User: Let's work through a nanobody against a DUF86 domain-containing protein from Bacteroidales, with residues numbered sequentially along each chain shown.
Target sequence, possibly one domain of the protein: MKDDRPYIDHILQAITKIRKYTENLTREEFENDELIQDAVIRNIEIIGEATKNLSKEFRKIHSNVPWRAMSGMRDKLIHDYVGIDFDVVWETIKEDMPILEDALKDL
Starting nanobody: QVQLQESGGGLVQAGGSLRLSCAASGTITRNWYVGWYRQAPGKERELVAGITDTGITAYADSVKSRFTISRDNAKNTVYLQMNSLKPEDTAVYYCAARKGLFVREYYWGQGTQVTVSS

In silico complex, binder last:
């Protein structure tokens, strides 16, 4: 019997951490802070991995949530051989994380 | 290809209301994500409100509770209802569409001017 709640909690915690780490930064400060960059990337990976572990039934019940986009987010933002475009990461944090948090907070 | 057309801008007194429309043509479908953005003189463009194809919304703190984004998939149109307008809401308002959340390729409208007089 699979319990999906721990994975939802992990995703929400990761989003909260990303937003907290960057809420008082400018784009330039973020792009020059390797520690914050690493922390943000780690939490993006947590979101993707936790999403992949959600049950098929849970995702069907909550089909309004963009589960596939969430599990694919890492591949869009993190590229093994090209490196990471932190401009794109920054825009994702500011524009897309609030949508994702709102989608998940009532589950 | 995909074209977006904003309408509904204009001059309004503080405390008033306006409803902006973003009508899409071409291949924009129900799977797209749409946002309203604004750019005031001397300021950077900022996201005002966004809506997913399934109706999930998010708002900038400066407009929360005053603005409402909605979509009518049958008309291929996204709306921004702006209530309790303030002079600081004066800006050119743009709609933009993306093929998905986390996609950075934007299809922009031409913009519509909103001016809020005190």
């Amino acid at each position: 019997m699979k319990d999906d709640r721990p994975y939802i909690d992990h995703i929400l915690q990761a989003i909260t951490k990303i937003r907290k780490y960057t809420e008082n930064l400018t784009r330039e400060e973020f792009e020059n802070d390797e520690l914050i960059q690493d922390a943000v990337i780690r939490n993006i990976e947590i979101i993707g991995e936790a999403t992949k572990n959600l049950s098929k039934e849970f995702r069907k019940i909550h089909s309004n949530v963009p589960w596939r986009a969430m599990s694919g987010m890492r591949d869009k933002l993190i590229h093994d051989y090209v490196g990471i475009d932190f401009d794109v990461v920054w825009e994702t944090i500011k524009e897309d994380m609030p949508i994702l948090e709102d989608a998940l907070k009532d589950l | 290809q995909v074209q977006l057309q904003e309408s509904g801008g204009g001059l309004v007194q503080a405390g008033g209301s306006l409803r902006l429309s973003c009508a899409a043509s071409g291949t924009i479908t129900r799977n797209w994500y749409v946002g309203w953005y604004r750019q005031a003189p001397g300021k950077e463009r900022e996201l005002v409100a966004g809506i997913t194809d399934t109706g999930i919304t998010a708002y900038a703190d400066s407009v929360k509770s005053r603005f409402t984004i909605s979509r009518d998939n049958a008309k291929n149109t996204v709306y921004l209802q702006m209530n309790s307008l303030k002079p600081e809401d004066t800006a050119v308002y743009y709609c933009a569409a993306r093929k998905g959340l986390f996609v950075r390729e934007y299809y922009w409208g031409q913009g519509t001017q909103v001016t809020v007089s005190s």
How does the starting design sit on the target?

Expert: Mostly through CDR3, with help from CDR2 and two framework residues. The site is largely helical and has two characters. One is acidic, with the target's E91, E95 and D96. The other is mostly nonpolar, with P66, A69, M73, I99 and L100. In CDR3, the binder's R98 forms a salt bridge with D96, and R104 forms salt bridges with E95 and D96. Y106 hydrogen-bonds to E95, L101 rests against P66 and I99, and F102 covers A69, M73, T92 and L100. In CDR2, T54 hydrogen-bonds to the backbone of N64, while I56 and A58 touch A103, P98 and I99. Framework residues Y37 and L47 lean on E95. All of this, structures and outcomes alike, is computed by a model, with nothing measured, so whether any of these designs really binds is unknown.

User: The first candidate pairs Y33F in CDR1 with F102K in CDR3. Is it predicted to weaken or strengthen the grip on the target?

Expert: It weakens it, by a large margin in the prediction, so the starting design remains the best design so far. Y33 has no steady contact to lose, whereas F102 covers A69, M73, T92 and L100. With both replacements in, the model finds no placement it trusts, so the new contacts can't be read. A likely reason is that lysine puts a charge where a ring met nonpolar side chains, though the pair doesn't isolate it.

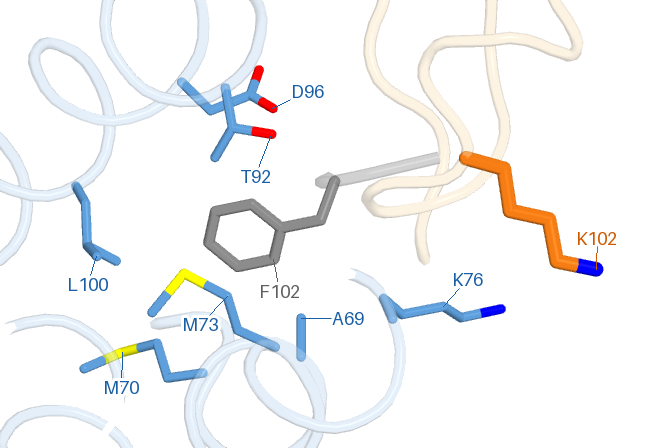
Close-up of F102K laid onto the earlier design's pose, with the old side chain gray, the new one orange and target residues including A69, M73, T92 and L100 blue. In every panel, a dashed line is a polar contact in that particular model; only those that persist from model to model count as bonds in the text.

User: Next, two CDR3 replacements together, F102E and Y106K. True or false: they boost the predicted affinity?

Expert: False; predicted affinity goes down, plainly, and the starting design stays in place. K106 does well on paper, trading Y106's hydrogen bond to E95 for salt bridges with E91 and E95. E102, however, keeps only a slight touch on K76 and loses the broad contact F102 had. The probable cost is a negative side chain beside an acidic surface, but the two changes aren't separated.

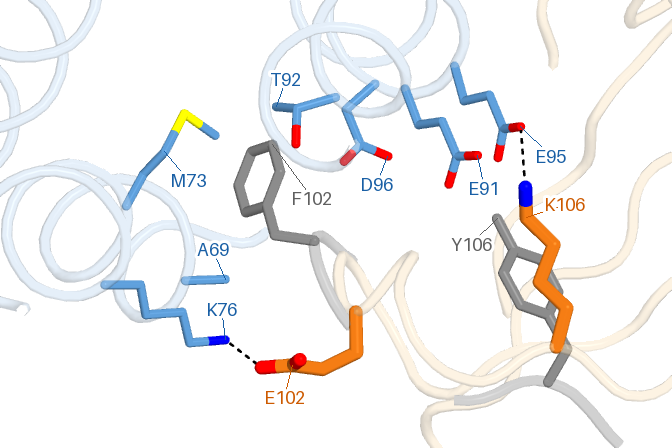
Close-up of F102E and Y106K near the target's M73, K76, E91, E95 and D96.

User: Now R30S with N31G, both in CDR1. Is this candidate predicted to be better, worse or the same as the best design so far?

Expert: The same, as far as the prediction can tell, so nothing is carried forward. Neither R30 nor N31 has a steady contact with the target, and neither do S30 and G31. Residues that don't touch the target would be expected to matter little.

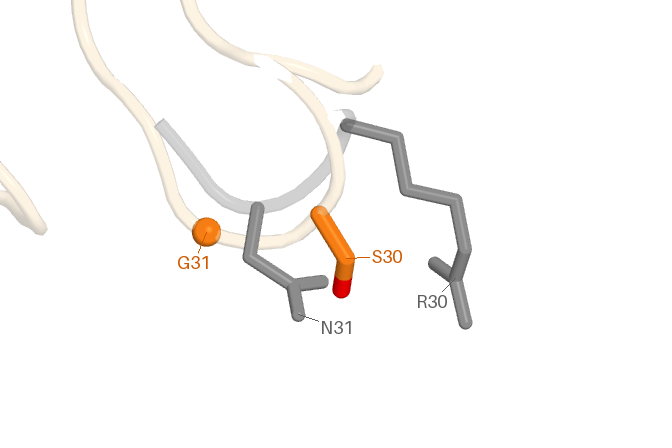
Close-up of R30S and N31G, with no target residue close enough to be drawn.

User: A single replacement in CDR3: R98K. Does the predicted grip weaken or strengthen?

Expert: It weakens greatly in the prediction, and the starting design is kept. R98 holds D96 through a salt bridge. Lysine is also positive, yet the model no longer settles on a dependable pose. Since this change stands alone, positive charge by itself seems not to be enough here; arginine's larger charged group may be what suits the spot.

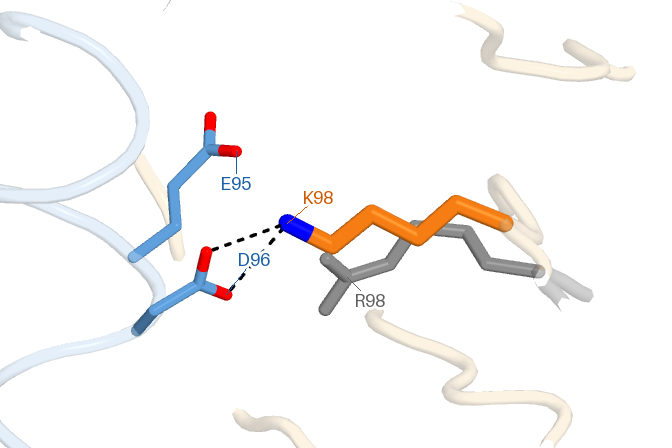
Close-up of R98K beside the target's E95 and D96.

User: Another single replacement in CDR3, L101K. True or false: predicted affinity rises?

Expert: False; it falls sharply in the prediction, and the best design so far is unchanged. L101 sits against P66, D96 and I99. With K101 the modelled pose can't be relied on. D96 might have welcomed a positive charge, but the likelier story is that lysine is a poor match for the nonpolar P66 and I99.

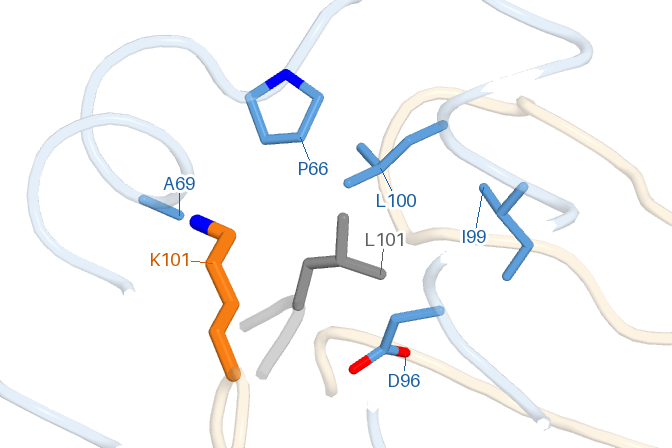
Close-up of L101K near the target's P66, A69, D96, I99 and L100.

User: Then R104G, alone and also in CDR3. Better, worse or the same, by the prediction?

Expert: Much worse, so R104 stays. It bridges to both E95 and D96 and rests on V88. Glycine has neither charge nor side chain to replace any of that, which probably explains why the model loses confidence in the whole placement.

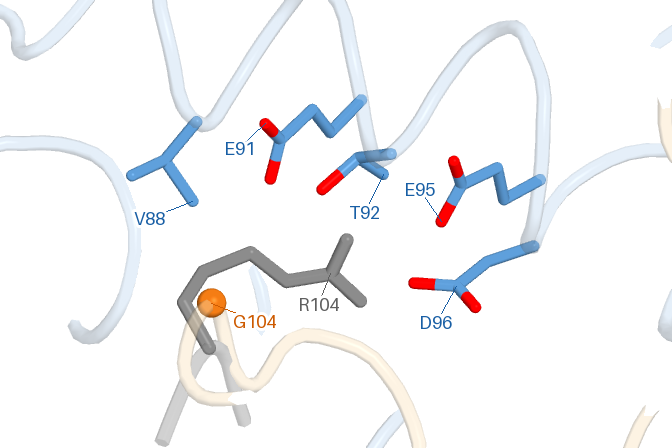
Close-up of R104G near the target's V88, E91, E95 and D96.

User: Moving to CDR2, with T52I alone. Is the grip predicted to weaken or strengthen?

Expert: It strengthens, and T52I is carried forward as the new best design so far. T52 only grazes I99, while I52 rests firmly on both P66 and I99. The probable reason is simple: a larger, nonpolar side chain suits two nonpolar neighbors.

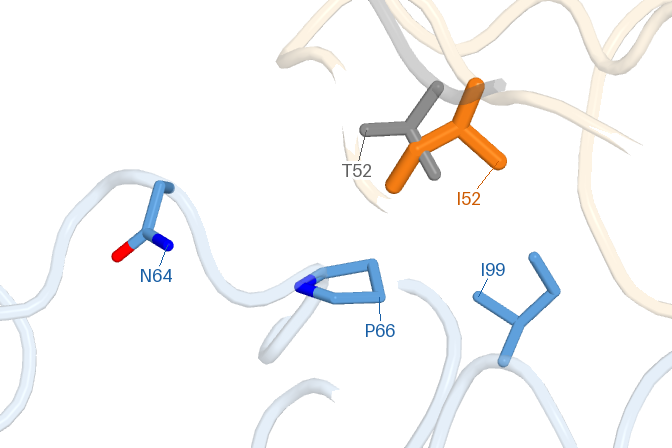
Close-up of T52I near the target's N64, P66 and I99.

User: On that design, R98G and Y106M together in CDR3. True or false: predicted affinity goes up?

Expert: False; it drops a long way in the prediction, and the T52I design stands. There, R98 bridges to both E95 and D96, and Y106 hydrogen-bonds to E95. Neither glycine nor methionine can offer a charge to those acids, a likely reason the model finds no trustworthy pose. The pair doesn't show how much each change contributes.

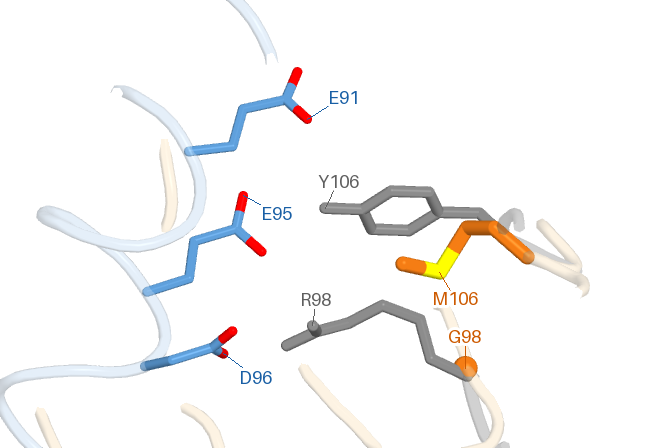
Close-up of R98G and Y106M laid onto the earlier design's pose, near the target's E91, E95 and D96.

User: I56G in CDR2 with L101I in CDR3: predicted better, worse or the same?

Expert: About the same, so the T52I design remains the reference. G56 gives up most of I56's contact with N64, I99, D102 and A103, keeping light touches on the last three. I101 still rests on P66 and D96, exchanging I99 for L100. The backbone of T57 also gains a hydrogen bond to D102. Isoleucine resembles leucine in size and polarity, which may be why position 101 takes the swap calmly.

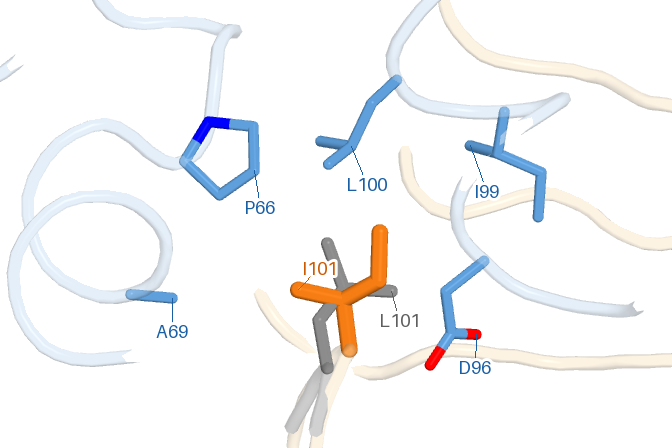
Close-up of L101I near the target's P66, A69, D96, I99 and L100.

User: Two neighbors in CDR3, F102N and V103W. Does the predicted grip weaken or strengthen?

Expert: Neither; it is essentially unchanged in the prediction, and the best design so far stays. N102 loses F102's wide contact and its backbone hydrogen bond to D96, but its side chain now hydrogen-bonds to the backbone of A69. V103 only brushed K76, and W103 makes no steady contact. L101 gains contact with A69. These gains may offset the losses, but the contacts don't settle it.

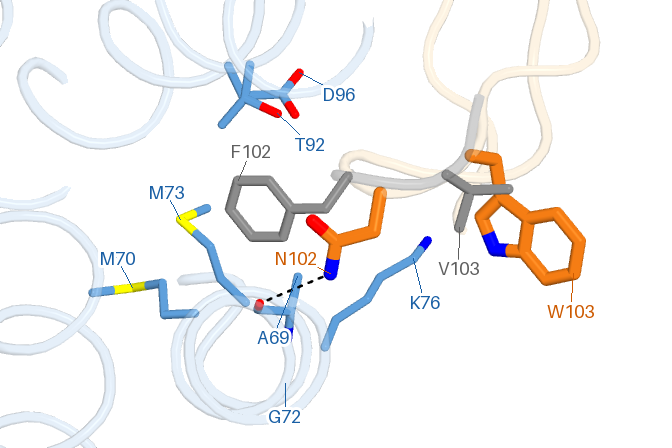
Close-up of F102N and V103W near the target's A69, M70, G72, M73, K76, T92 and D96.

User: Y33P in CDR1 with T57A in CDR2. True or false: this candidate gains predicted affinity?

Expert: True, predicted affinity goes up, and both replacements are carried forward alongside T52I. The contacts don't explain why. In the T52I design, Y33 hydrogen-bonds to the backbone of E95 and touches I99; P33 has no steady contact. A57 grazes I99 and D102 just as T57 did. Elsewhere, R98 loses its bridge to E95 and L101 its contact with I99. Nor can the gain be assigned to either change.

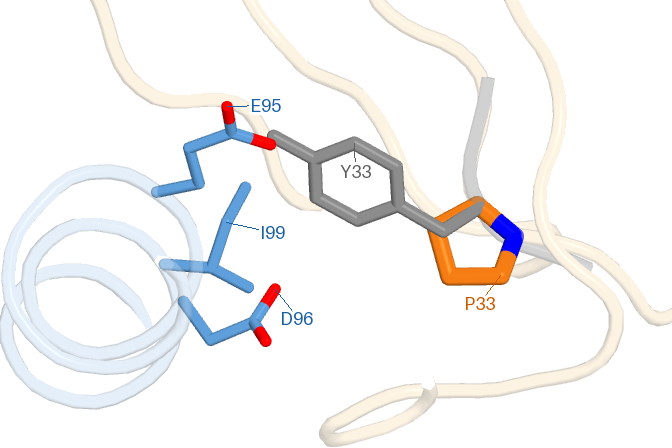
Close-up of Y33P near the target's E95, D96 and I99.

User: T54V in CDR2 and Y106S in CDR3, on this new reference. Predicted better, worse or the same?

Expert: Far worse, so neither is kept. T54 loses its hydrogen bond to the backbone of N64, since valine has no polar group in its side chain to make one. Y106 had hydrogen bonds to E91 and E95, and S106 reaches neither steadily, perhaps because it is so much smaller. R98 regains a salt bridge with E95, apparently too little to compensate. The blame can't be divided between the two.

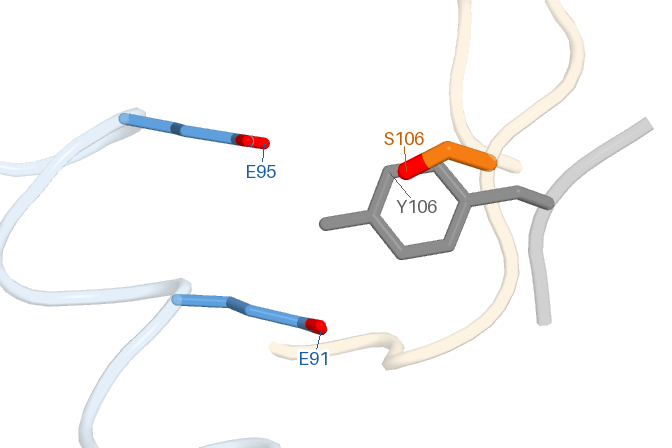
Close-up of Y106S near the target's E91 and E95.

User: R98H with L101R, both in CDR3. Is the grip predicted to weaken or strengthen?

Expert: It weakens heavily in the prediction, and the best design so far is untouched. R98 was bridging to D96, and L101 was resting on P66, A69 and D96. No pose is reliable with the replacements in. Histidine is smaller than arginine and often uncharged, and R101 brings charge to a partly nonpolar spot; either could plausibly hurt, and the pair can't say which does.

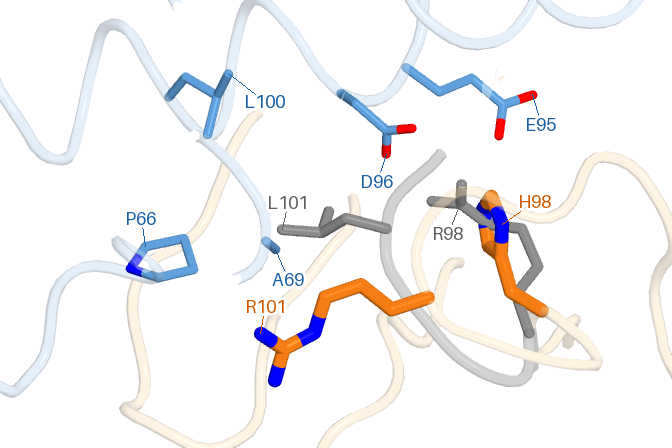
Close-up of R98H and L101R laid onto the earlier design's pose, near the target's P66, A69, E95, D96 and L100.

User: A57P in CDR2 with F102L in CDR3. True or false: predicted affinity improves?

Expert: False; it falls steeply in the prediction, and A57 and F102 remain. L102 still touches M73 and T92, adds K76 and keeps its backbone hydrogen bond to D96, but loses A69 and L100. In CDR2, I52 loses P66 and T54 its hydrogen bond to the backbone of N64. Proline restricts the backbone, so it may be disturbing that loop, though leucine's share is unknown.

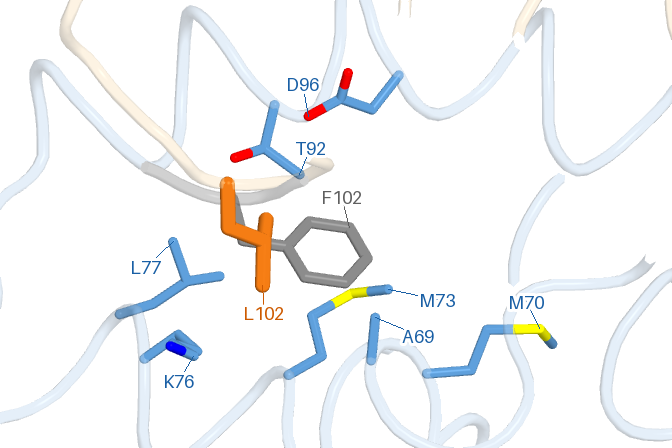
Close-up of F102L near the target's A69, M70, M73, K76, L77, T92 and D96.

User: A58Y in CDR2 and F102M in CDR3. Predicted better, worse or the same as the best design so far?

Expert: Far worse, and nothing is carried forward. The contacts don't account for so large a drop. Y58 still rests on P98 and I99, as A58 did. M102 keeps A69, M73, T92 and the backbone hydrogen bond to D96, and it gains L77 while losing L100.

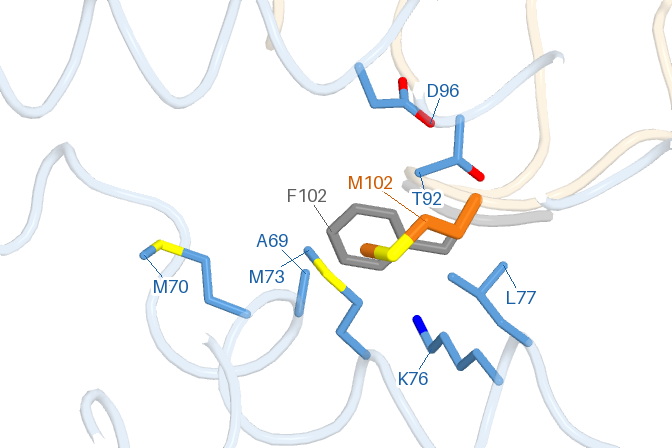
Close-up of F102M near the target's A69, M70, M73, K76, L77, T92 and D96.

User: F102Y and Y106R, both in CDR3. Does the predicted grip weaken or strengthen?

Expert: It strengthens, and both replacements join the best design so far. Y102 keeps an aromatic ring over A69, M73 and T92, reaches K76 and L77 as well, and its side chain hydrogen-bonds to the backbone of A69. The backbone hydrogen bond to D96 survives. R106 swaps hydrogen bonds for salt bridges with E91 and E95, and I56 gains contact with I99. A positive charge facing two acids probably helps, but the pair doesn't show which change matters more.

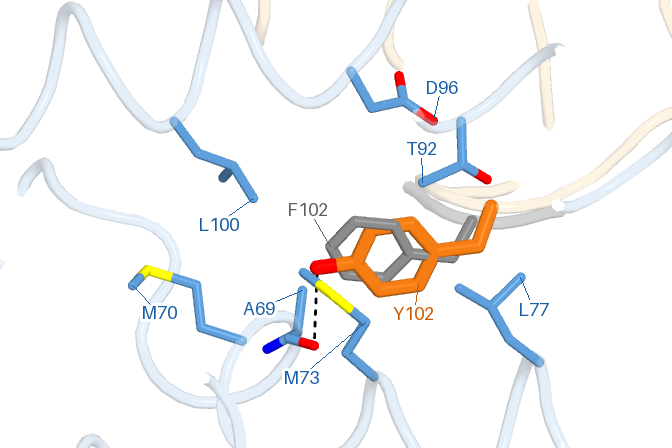
Close-up of F102Y near the target's A69, M70, M73, L77, T92, D96 and L100.

User: Which design finishes as the overall best?

Expert: The one carrying Y33P, T52I, T57A, F102Y and Y106R. It is predicted to bind far more strongly than the starting design, with a confidently modelled interface.
Final design: QVQLQESGGGLVQAGGSLRLSCAASGTITRNWPVGWYRQAPGKERELVAGIIDTGIAAYADSVKSRFTISRDNAKNTVYLQMNSLKPEDTAVYYCAARKGLYVRERYWGQGTQVTVSS

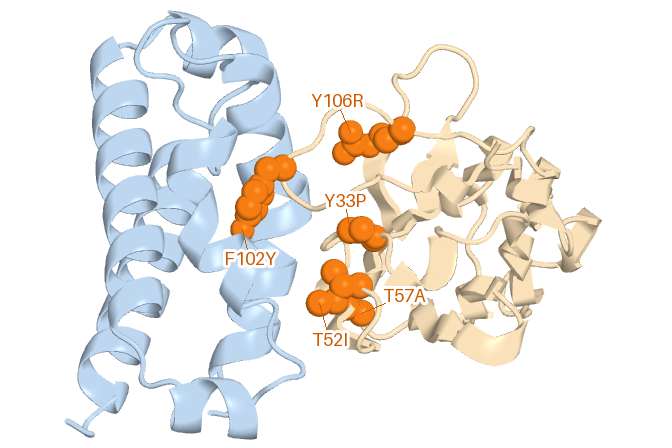
The whole final complex, with the target pale blue, the binder pale orange and the side chains that differ from the start shown as orange spheres.

User: So what does this target want from a binder?

Expert: The predictions favor arginines for the acidic surface. R98 holds D96, and even lysine there is predicted to cost a lot. R104 also matters: glycine fares far worse, and in the final design the arginine bridges to D87 and E91, despite sitting near the target's like-charged R27. At 106, arginine bridges to E91 and E95 in a winning pair, while methionine and serine appear only in losing ones. Lysine makes the same bridges, but was tried only beside F102E.

The nonpolar surface favors nonpolar side chains. Isoleucine at 52, tested alone, gains P66 and I99. Position 101 suits leucine, seems to accept isoleucine, and does badly with lysine.

Position 102 is harder to reduce to a rule. Tyrosine is in the best design, and lysine and glutamate come in losing pairs. But leucine and methionine also lose, despite keeping many contacts, while asparagine holds level. None was tested alone.

In CDR2, T54 is worth keeping for its hydrogen bond to the backbone of N64, though its only replacement came with Y106S. I56 touches several residues, yet glycine there was tolerated in a pair. Alanine at 57 belongs to a winning pair and proline to a losing one; tyrosine at 58 also came in a losing pair. In CDR1, P33 arrived with a gain the contacts don't explain, and 30 and 31 look free to vary.

What to avoid, on these predictions, is losing the arginines at 98 and 104 or putting a charge at 101. Negative charge facing E91, E95 and D96 also looks unwise, though that rests on chemistry and one paired candidate.